# Substitutions in a minibinder against Caulobacter cellulose synthase

The target was cellulose synthase from Caulobacter.

Target sequence: MSASEFDPRSKDLGYLRRRRVSGQWAPFLAALADELAAVADKGAVKRFLCATGERMARRHALPKLETLDELEVRLNEILDAMDWGWVQLAVAEDHILITHGACPNVLEDDDKRAWPPLMAELLAGAYGAWLAAQGSPGGVTTCRDPLASPLVFEHRV

Starting binder sequence: MSPAVRMLRREYLEARRKRVQMMLIMASFKIHKYMRTHDVSPEDRRLLETFARKIERMLRGLPVSD

Co-folded model of the target and the binder:
């Protein structure tokens, strides 16, 4: 049988792409998402996720960079290495616009879209910390619509 | 000139001197935020608006004549 019509390697690659989240960790992440959804104090959940994102950014710290384009390149290197999608940065009149595409969803059947808001809060924390290191230590990063694709954040000083 | 506006001027001049894009962006954001959130004298507002226009031109690569 020719490689193109019946190719075990092509099937394996398709399978591996679909299983980007490790089977070892997927059940844990699903249970964690369920537990966070059950917490009555939604502000505490948001603070926890934001703090988690800040810690992730500090583990992938960047030196002070000269241009927004350079920052975008470096952030994309970090995101690509962890398979978390891509980012584009733009300057508006009074904020930096952050567009994050191909954000992963670790839940297999997320019809209720429970995962995207959690990821949006974590990413808001991460981008806030990365940009604070670039000269806005008191800045605030917020997501416009956590259910949108791509996710869009605004970073304001 | 108020002390807050003097500080914003200092930050603008430092960003301009170093020609670092990120510093210019941050200086611009601080200027716009201050004008939105405070009562600014007509003289201080004119000065801050001049800084903001010069920053915008520098970010676009346009000449700055003042």
């Amino acid at each position: 049988m020719s490689a193109s019509e019946f190719d075990p390697r092509s099937k394996d690659l398709g399978y591996l792409r679909r299983r980007r989240v490790s089977g070892q960790w997927a059940p844990f992440l699903a249970a964690l998402a369920d537990e966070l959804a059950a917490v009555a104090d939604k502000g505490a959940v948001k603070r926890f996720l934001c703090a988690t994102g800040e810690r992730m950014a500090r583990r992938h710290a960047l030196p002070k960079l000269e241009t927004l384009d350079e920052l975008e390149v470096r952030l994309n290197e970090i995101l690509d290495a962890m398979d978390w999608g891509w980012v584009q940065l733009a300057v508006a009149e009074d904020h930096i616009l952050i567009t994050h595409g191909a954000c992963p969803n670790v839940l297999e059947d997320d019809d209720k879209r429970a995962w995207p808001p959690l990821m949006a809060e974590l990413l808001a924390g991460a981008y806030g910390a990365w940009l604070a290191a670039q000269g806005s230590p008191g800045g605030v990063t917020t997501c416009r619509d956590p259910l949108a694709s791509p996710l869009v954040f605004e970073h304001r000083v | 000139m108020s002390p807050a506006v003097r500080m914003l001027r200092r930050e603008y001049l430092e960003a301009r001197r170093k020609r670092v894009q990120m510093m210019l962006i941050m200086a611009s954001f601080k200027i716009h935020k201050y004008m939105r959130t405070h009562d600014v004298s007509p003289e201080d507002r004119r000065l801050l608006e001049t800084f903001a226009r010069k920053i915008e031109r520098m970010l676009r690569g346009l000449p700055v004549s003042d």

All structures and outcomes described here were computed, and none was measured.

## 1. H32K

His32, in the binder's second helix, rested against the target's Glu93. The predicted outcome of H32K was a gain in binding, and this variant became the parent sequence. The lysine formed a hydrogen bond to the Glu93 backbone, which its longer, flexible side chain may have reached more easily.

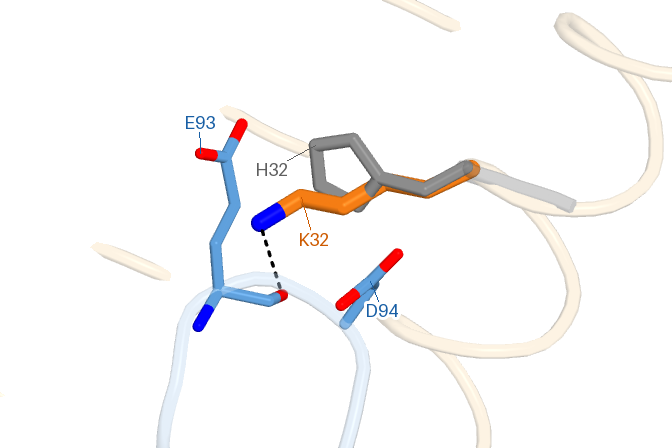
H32K beside target Glu93 and Asp94, with the old side chain in gray, the new one in orange and target residues in blue. Dashes in these pictures mark polar contacts in a single prediction; the text counts only contacts that most of the models share.

## 2. M26S

Binder Met26 lay against the target's Gly135 and Ser136. With M26S, engagement was predicted to be preserved, and the parent sequence was kept. Serine retained only the Ser136 contact. Binder Met22 meanwhile lost its hold on target Glu66 but reached Ile96 and Ser136, perhaps compensating for the smaller side chain.

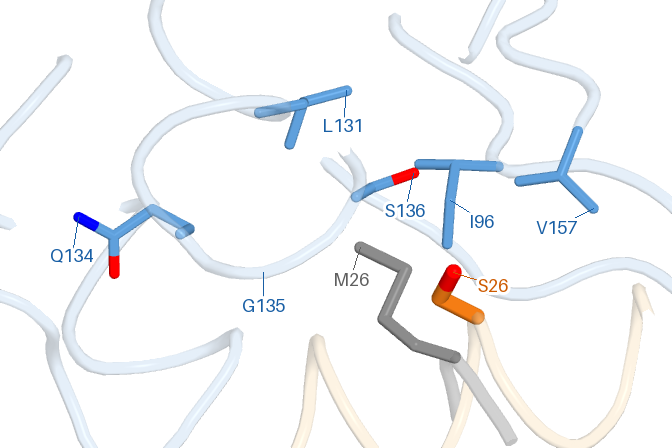
M26S with target Gly135, Ser136 and nearby residues.

## 3. V20L

Val20, in a binder loop, touched the target's Glu66. V20L left the modelled hold looser than that of the parent sequence and was discarded. Leucine added a contact with target Lys64, but binder Met22 and Lys32 lost their hydrogen bonds to the target backbone. The larger residue may have disturbed the seating of the adjoining helix.

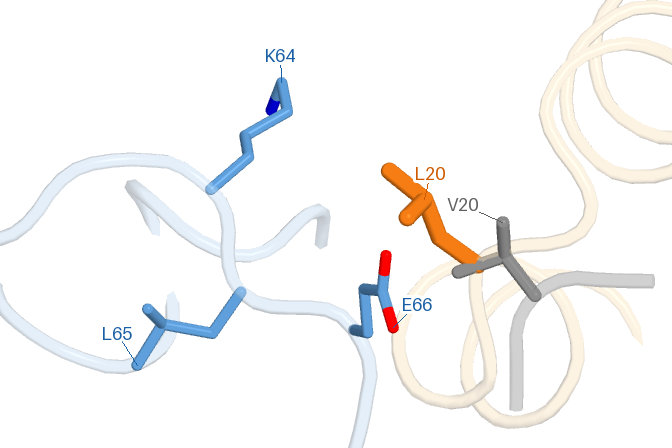
V20L beside target Lys64, Leu65 and Glu66.

## 4. K30D

Binder Lys30 only grazed the target's Gly135 and Val157. The computed outcome of K30D was a loss of binding, so lysine stayed. Aspartate merely brushed Val157, and the contacts did not explain the result. Charge reversal or aspartate's low helix propensity may have contributed.

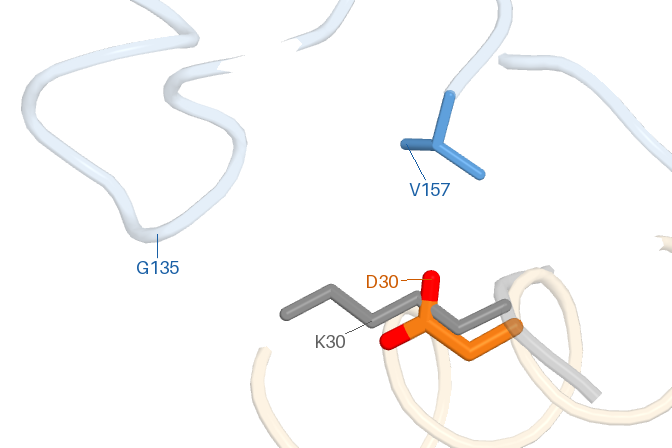
K30D near target Gly135 and Val157.

## 5. F29K

Binder Phe29 was nestled among target Val91, Glu93, Asp94, His95, Ile96 and Val157. When the binder took on F29K, its predicted engagement was severely impaired, and the variant was rejected. No reliable bound arrangement emerged. Despite the acidic residues nearby, a charged, flexible chain probably could not replace the ring's broad nonpolar surface.

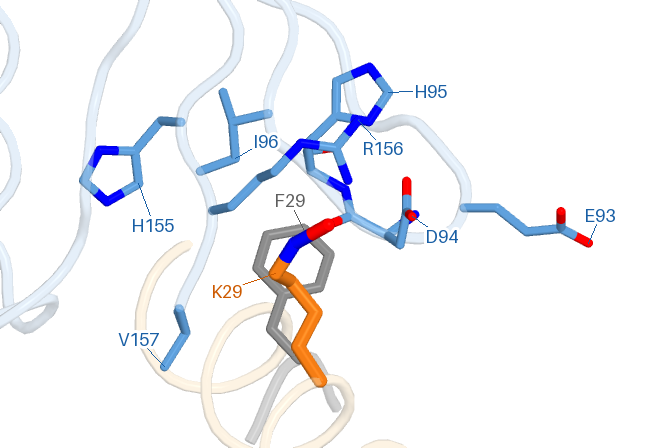
F29K with target Glu93 to Ile96 and His155 to Val157.

## 6. M22N

Binder Met22 shared a backbone hydrogen bond with target Glu66 and touched that residue, Thr67, Leu68 and Gln134. M22N left the predicted hold far looser and was not retained. The complex could not be modelled with confidence. Short, polar asparagine was presumably a poor replacement for a long hydrophobic side chain.

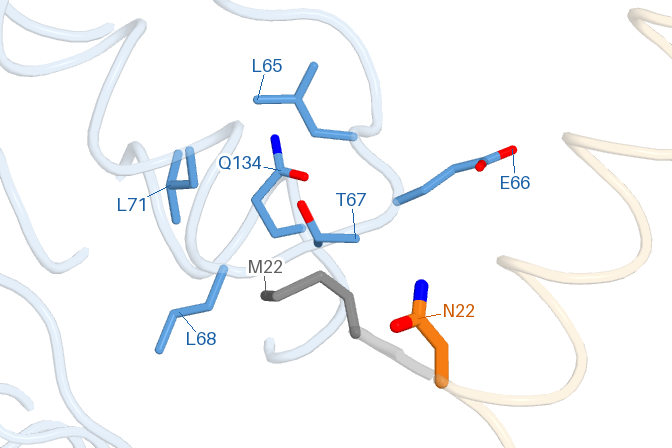
M22N, superimposed on the pose of the parent sequence, with target Leu65 to Leu68, Leu71 and Gln134.

## 7. Q21M

Binder Gln21 touched target Thr67 and made hydrogen bonds to the backbones of Glu66 and Leu68. The outcome of Q21M was a predicted gain in binding, and the substitution joined H32K in the parent sequence. Methionine contacted target Glu66, Thr67, Leu68, Leu71 and Gln134, and burial against the two leucines plausibly outweighed the lost hydrogen bonds.

The pose also shifted. Binder Arg19 gained a salt bridge to target Glu66, binder Val20 and Met22 left that glutamate, and Met22 reached target Ile96 and Gly135.

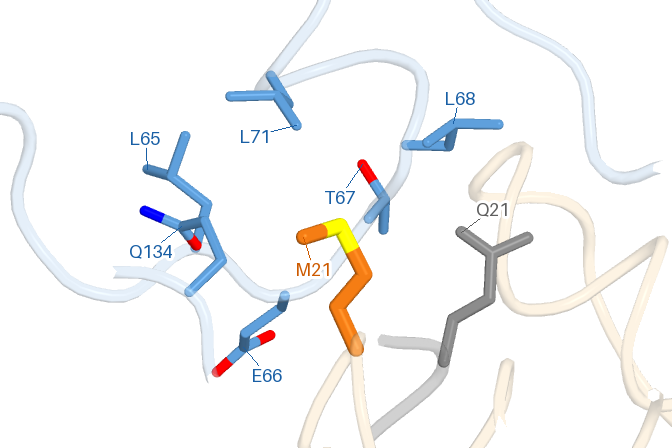
Q21M with target Leu65 to Leu68, Leu71 and Gln134.

## 8. R19K

Arg19, in the binder's loop, formed a salt bridge with target Glu66. With R19K, engagement was expected to remain about the same, and arginine was kept. Lysine touched Glu66 without forming the bridge, suggesting that this ion pair contributed little.

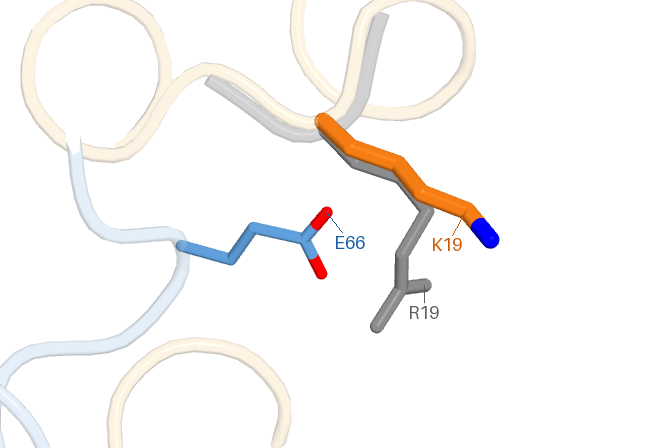
R19K beside target Glu66.

## 9. K32H

In the shifted pose, binder Lys32 lay against target Glu93. The reversion K32H left the modelled hold tighter and was carried forward. Histidine also touched Glu93, while binder Phe29 lost contact with target Val91, so the contacts offered no clear explanation. Because the opposite exchange had been favored before Q21M, the preference here probably depended on the pose.

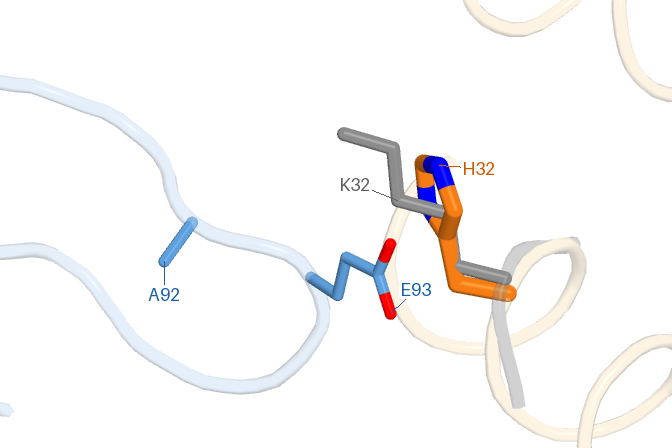
K32H beside target Ala92 and Glu93.

## 10. F29H

Binder Phe29 now contacted target Glu93, Asp94, His95 and Val157. The computed result of F29H was a loss of binding, and phenylalanine stayed. Histidine made hydrogen bonds to the backbones of target Ala92 and His95 but no longer reached Val157. These bonds apparently did not compensate for a smaller, more polar ring.

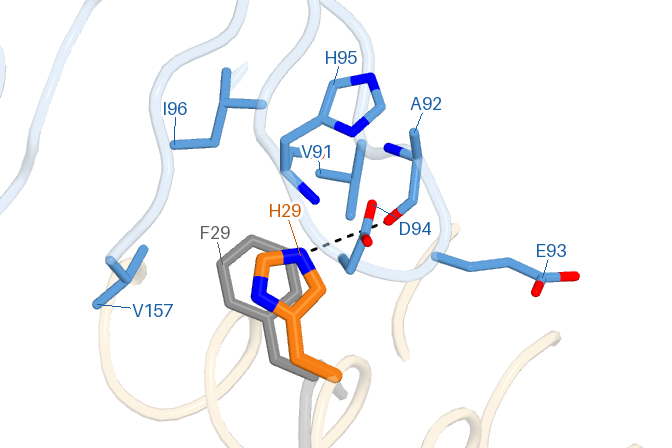
F29H with target Val91 to Ile96 and Val157.

## 11. M22H

Binder Met22 sat against target Ile96, Gln134, Gly135 and Ser136. Once the binder carried M22H, its predicted engagement was impaired, and the variant was set aside. Histidine formed a hydrogen bond to the Gly135 backbone and still touched Ser136, but lost Ile96 and Gln134. As with asparagine, a polar group seemed unable to replace methionine's nonpolar packing.

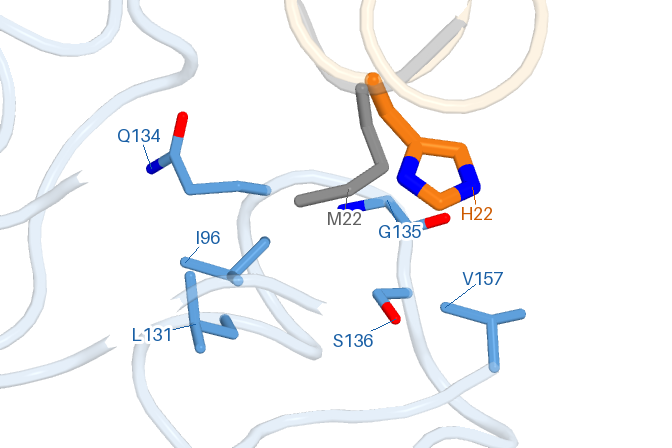
M22H with target Ile96, Leu131, Gln134 to Ser136 and Val157.

## 12. S28Y

Binder Ser28 made only glancing contact with target Glu93. S28Y left the predicted hold tighter and entered the parent sequence. Tyrosine lay against target Val91 and Ala92, probably covering nonpolar surface beyond serine's reach. This apparently outweighed two losses: the contact of binder Ile25 with Val91, and a hydrogen bond from binder Arg60 to the backbone of target Leu89.

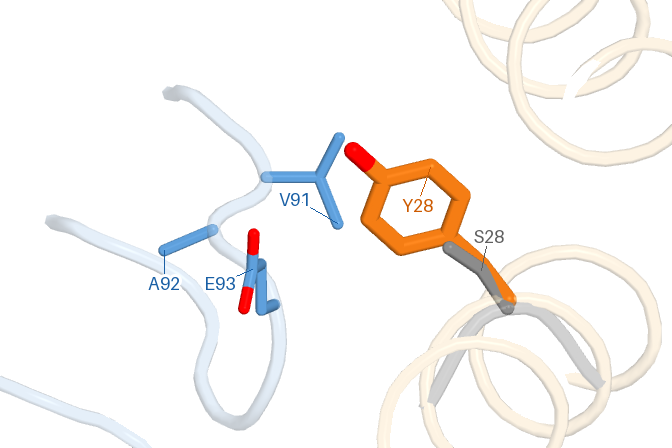
S28Y beside target Val91, Ala92 and Glu93.

## 13. F29E

Binder Phe29 still touched target Glu93, Asp94, His95 and Val157. The modelled outcome of F29E was weaker binding, so the parent sequence stood. Glutamate kept only the Asp94 contact, and binder Met21 lost target Leu71. Removal of the ring's packing was the likely cause, perhaps compounded by repulsion from the target's acidic loop.

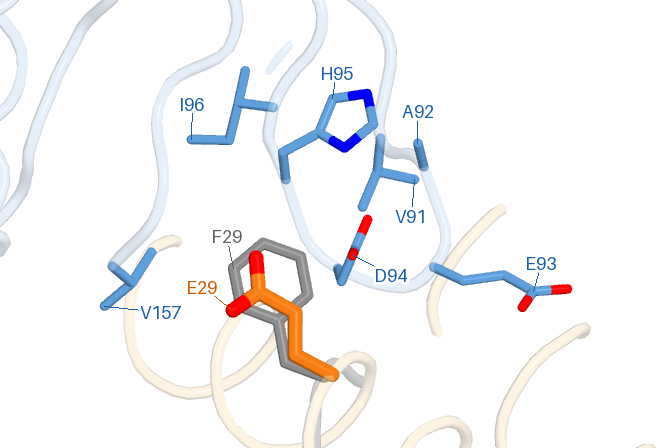
F29E with target Val91 to Ile96 and Val157.

## 14. I25V

Binder Ile25 rested on target Ile96. With I25V, computed engagement was essentially preserved, and isoleucine was retained. Valine made the same contact, suggesting that either branched hydrophobic residue sufficed.

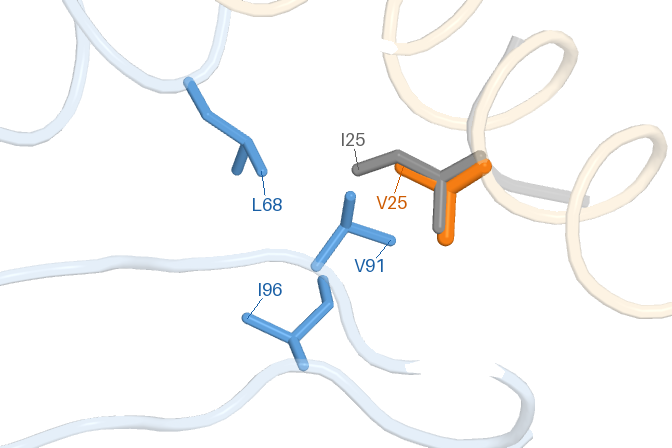
I25V among target Leu68, Val91 and Ile96.

## 15. I25F

The same binder isoleucine, in contact with target Ile96, was next exchanged for phenylalanine. I25F left the predicted hold looser and was not adopted. The ring touched target Val91, His95, Ile96 and Val157, and a few contacts appeared elsewhere. However, binder Phe29 lost target Glu93 and His95, and binder Met22 lost Ile96. The added bulk probably competed with these neighbors for the same surface.

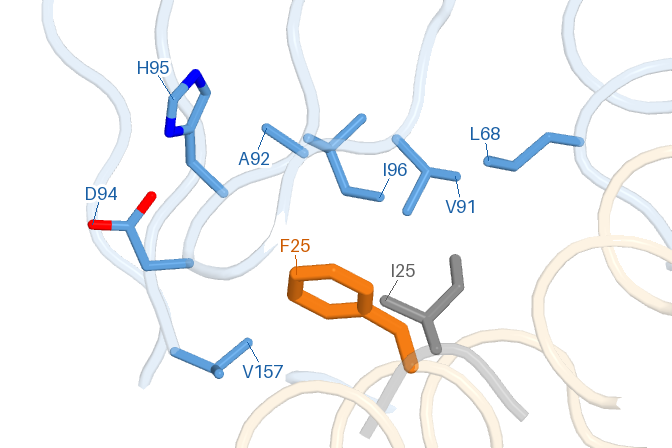
I25F with target Val91, His95, Ile96, Val157 and nearby residues.

## 16. M21T

Binder Met21 contacted target Glu66, Thr67, Leu68, Leu71 and Gln134. The predicted outcome of M21T was a large loss of binding, and methionine was kept. Threonine made hydrogen bonds to the backbones of target Leu65, Glu66 and Thr67 and still touched Leu68, but fell short of Leu71 and Gln134. As with glutamine, polar bonds along this loop seemed worth less than hydrophobic reach.

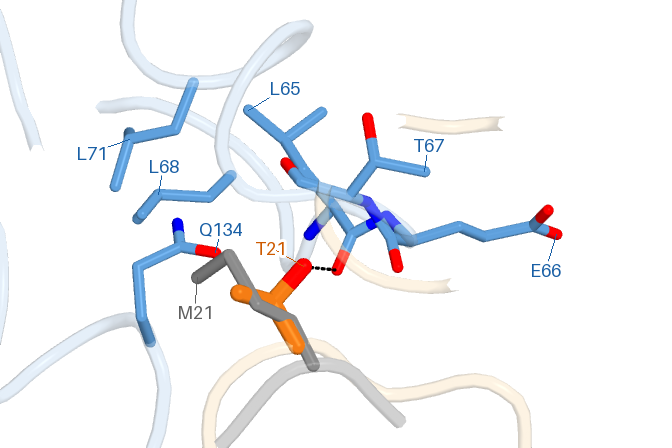
M21T with target Leu65 to Leu68, Leu71 and Gln134.

## 17. M22T

In the parent sequence, Met22 touched target Ile96, Gln134, Gly135 and Ser136. When the binder took on M22T, its modelled engagement was impaired, and the substitution was dropped. Threonine kept only Gln134 and Gly135, while binder Arg19 lost its salt bridge and binder Met21 lost target Leu71. A long nonpolar side chain here may therefore also have helped to seat its neighbors.

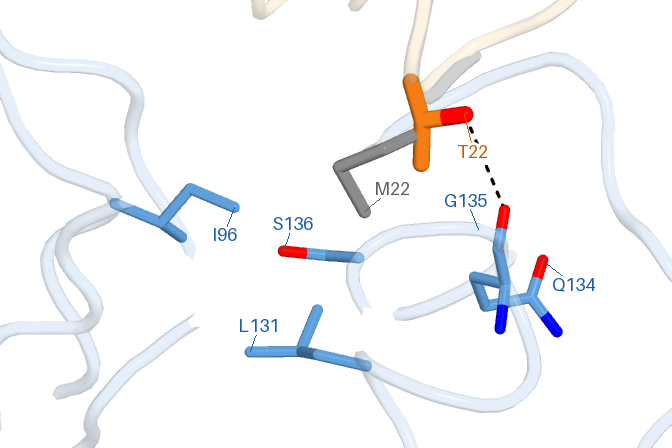
M22T with target Ile96, Leu131 and Gln134 to Ser136.

## The final design and the target's preferences

The best design was variant 12, which carried Q21M+S28Y, with position 32 returned to histidine. It was predicted to bind far better than the starting design, and its interface was modelled with confidence.

Final binder sequence: MSPAVRMLRREYLEARRKRVMMMLIMAYFKIHKYMRTHDVSPEDRRLLETFARKIERMLRGLPVSD

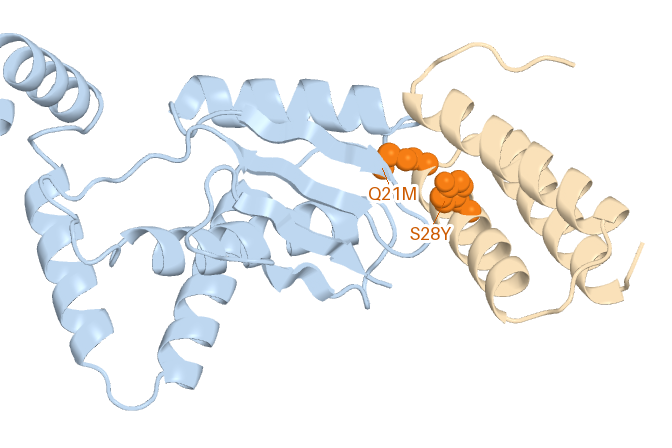
The final complex, with the target in pale blue, the binder in pale orange and side chains differing from the start as orange spheres.

The predictions favored a largely hydrophobic face on the binder's second helix. At one end, long nonpolar side chains were preferred, with Met21 reaching target Leu68 and Leu71, and Met22 spanning target Ile96 and Gln134 to Ser136. Further along, aromatic rings were favored, with Tyr28 covering target Val91 and Ala92, and Phe29 lying against the target's Glu93 to His95 loop and Val157. Between these pairs, binder position 25 suited a moderate hydrophobic residue, isoleucine or valine.

Binder position 19 tolerated lysine and position 26 serine, while the preference at 32 varied with context. Binder Arg36 formed a salt bridge with target Glu93, and binder Leu59 made backbone hydrogen bonds with target Leu68 and Asp69, but neither position was varied.

The predictions disfavored leucine at binder position 20, phenylalanine at 25 and aspartate at 30. Above all, they disfavored polar or charged replacements at 21, 22 and 29, even when these added hydrogen bonds.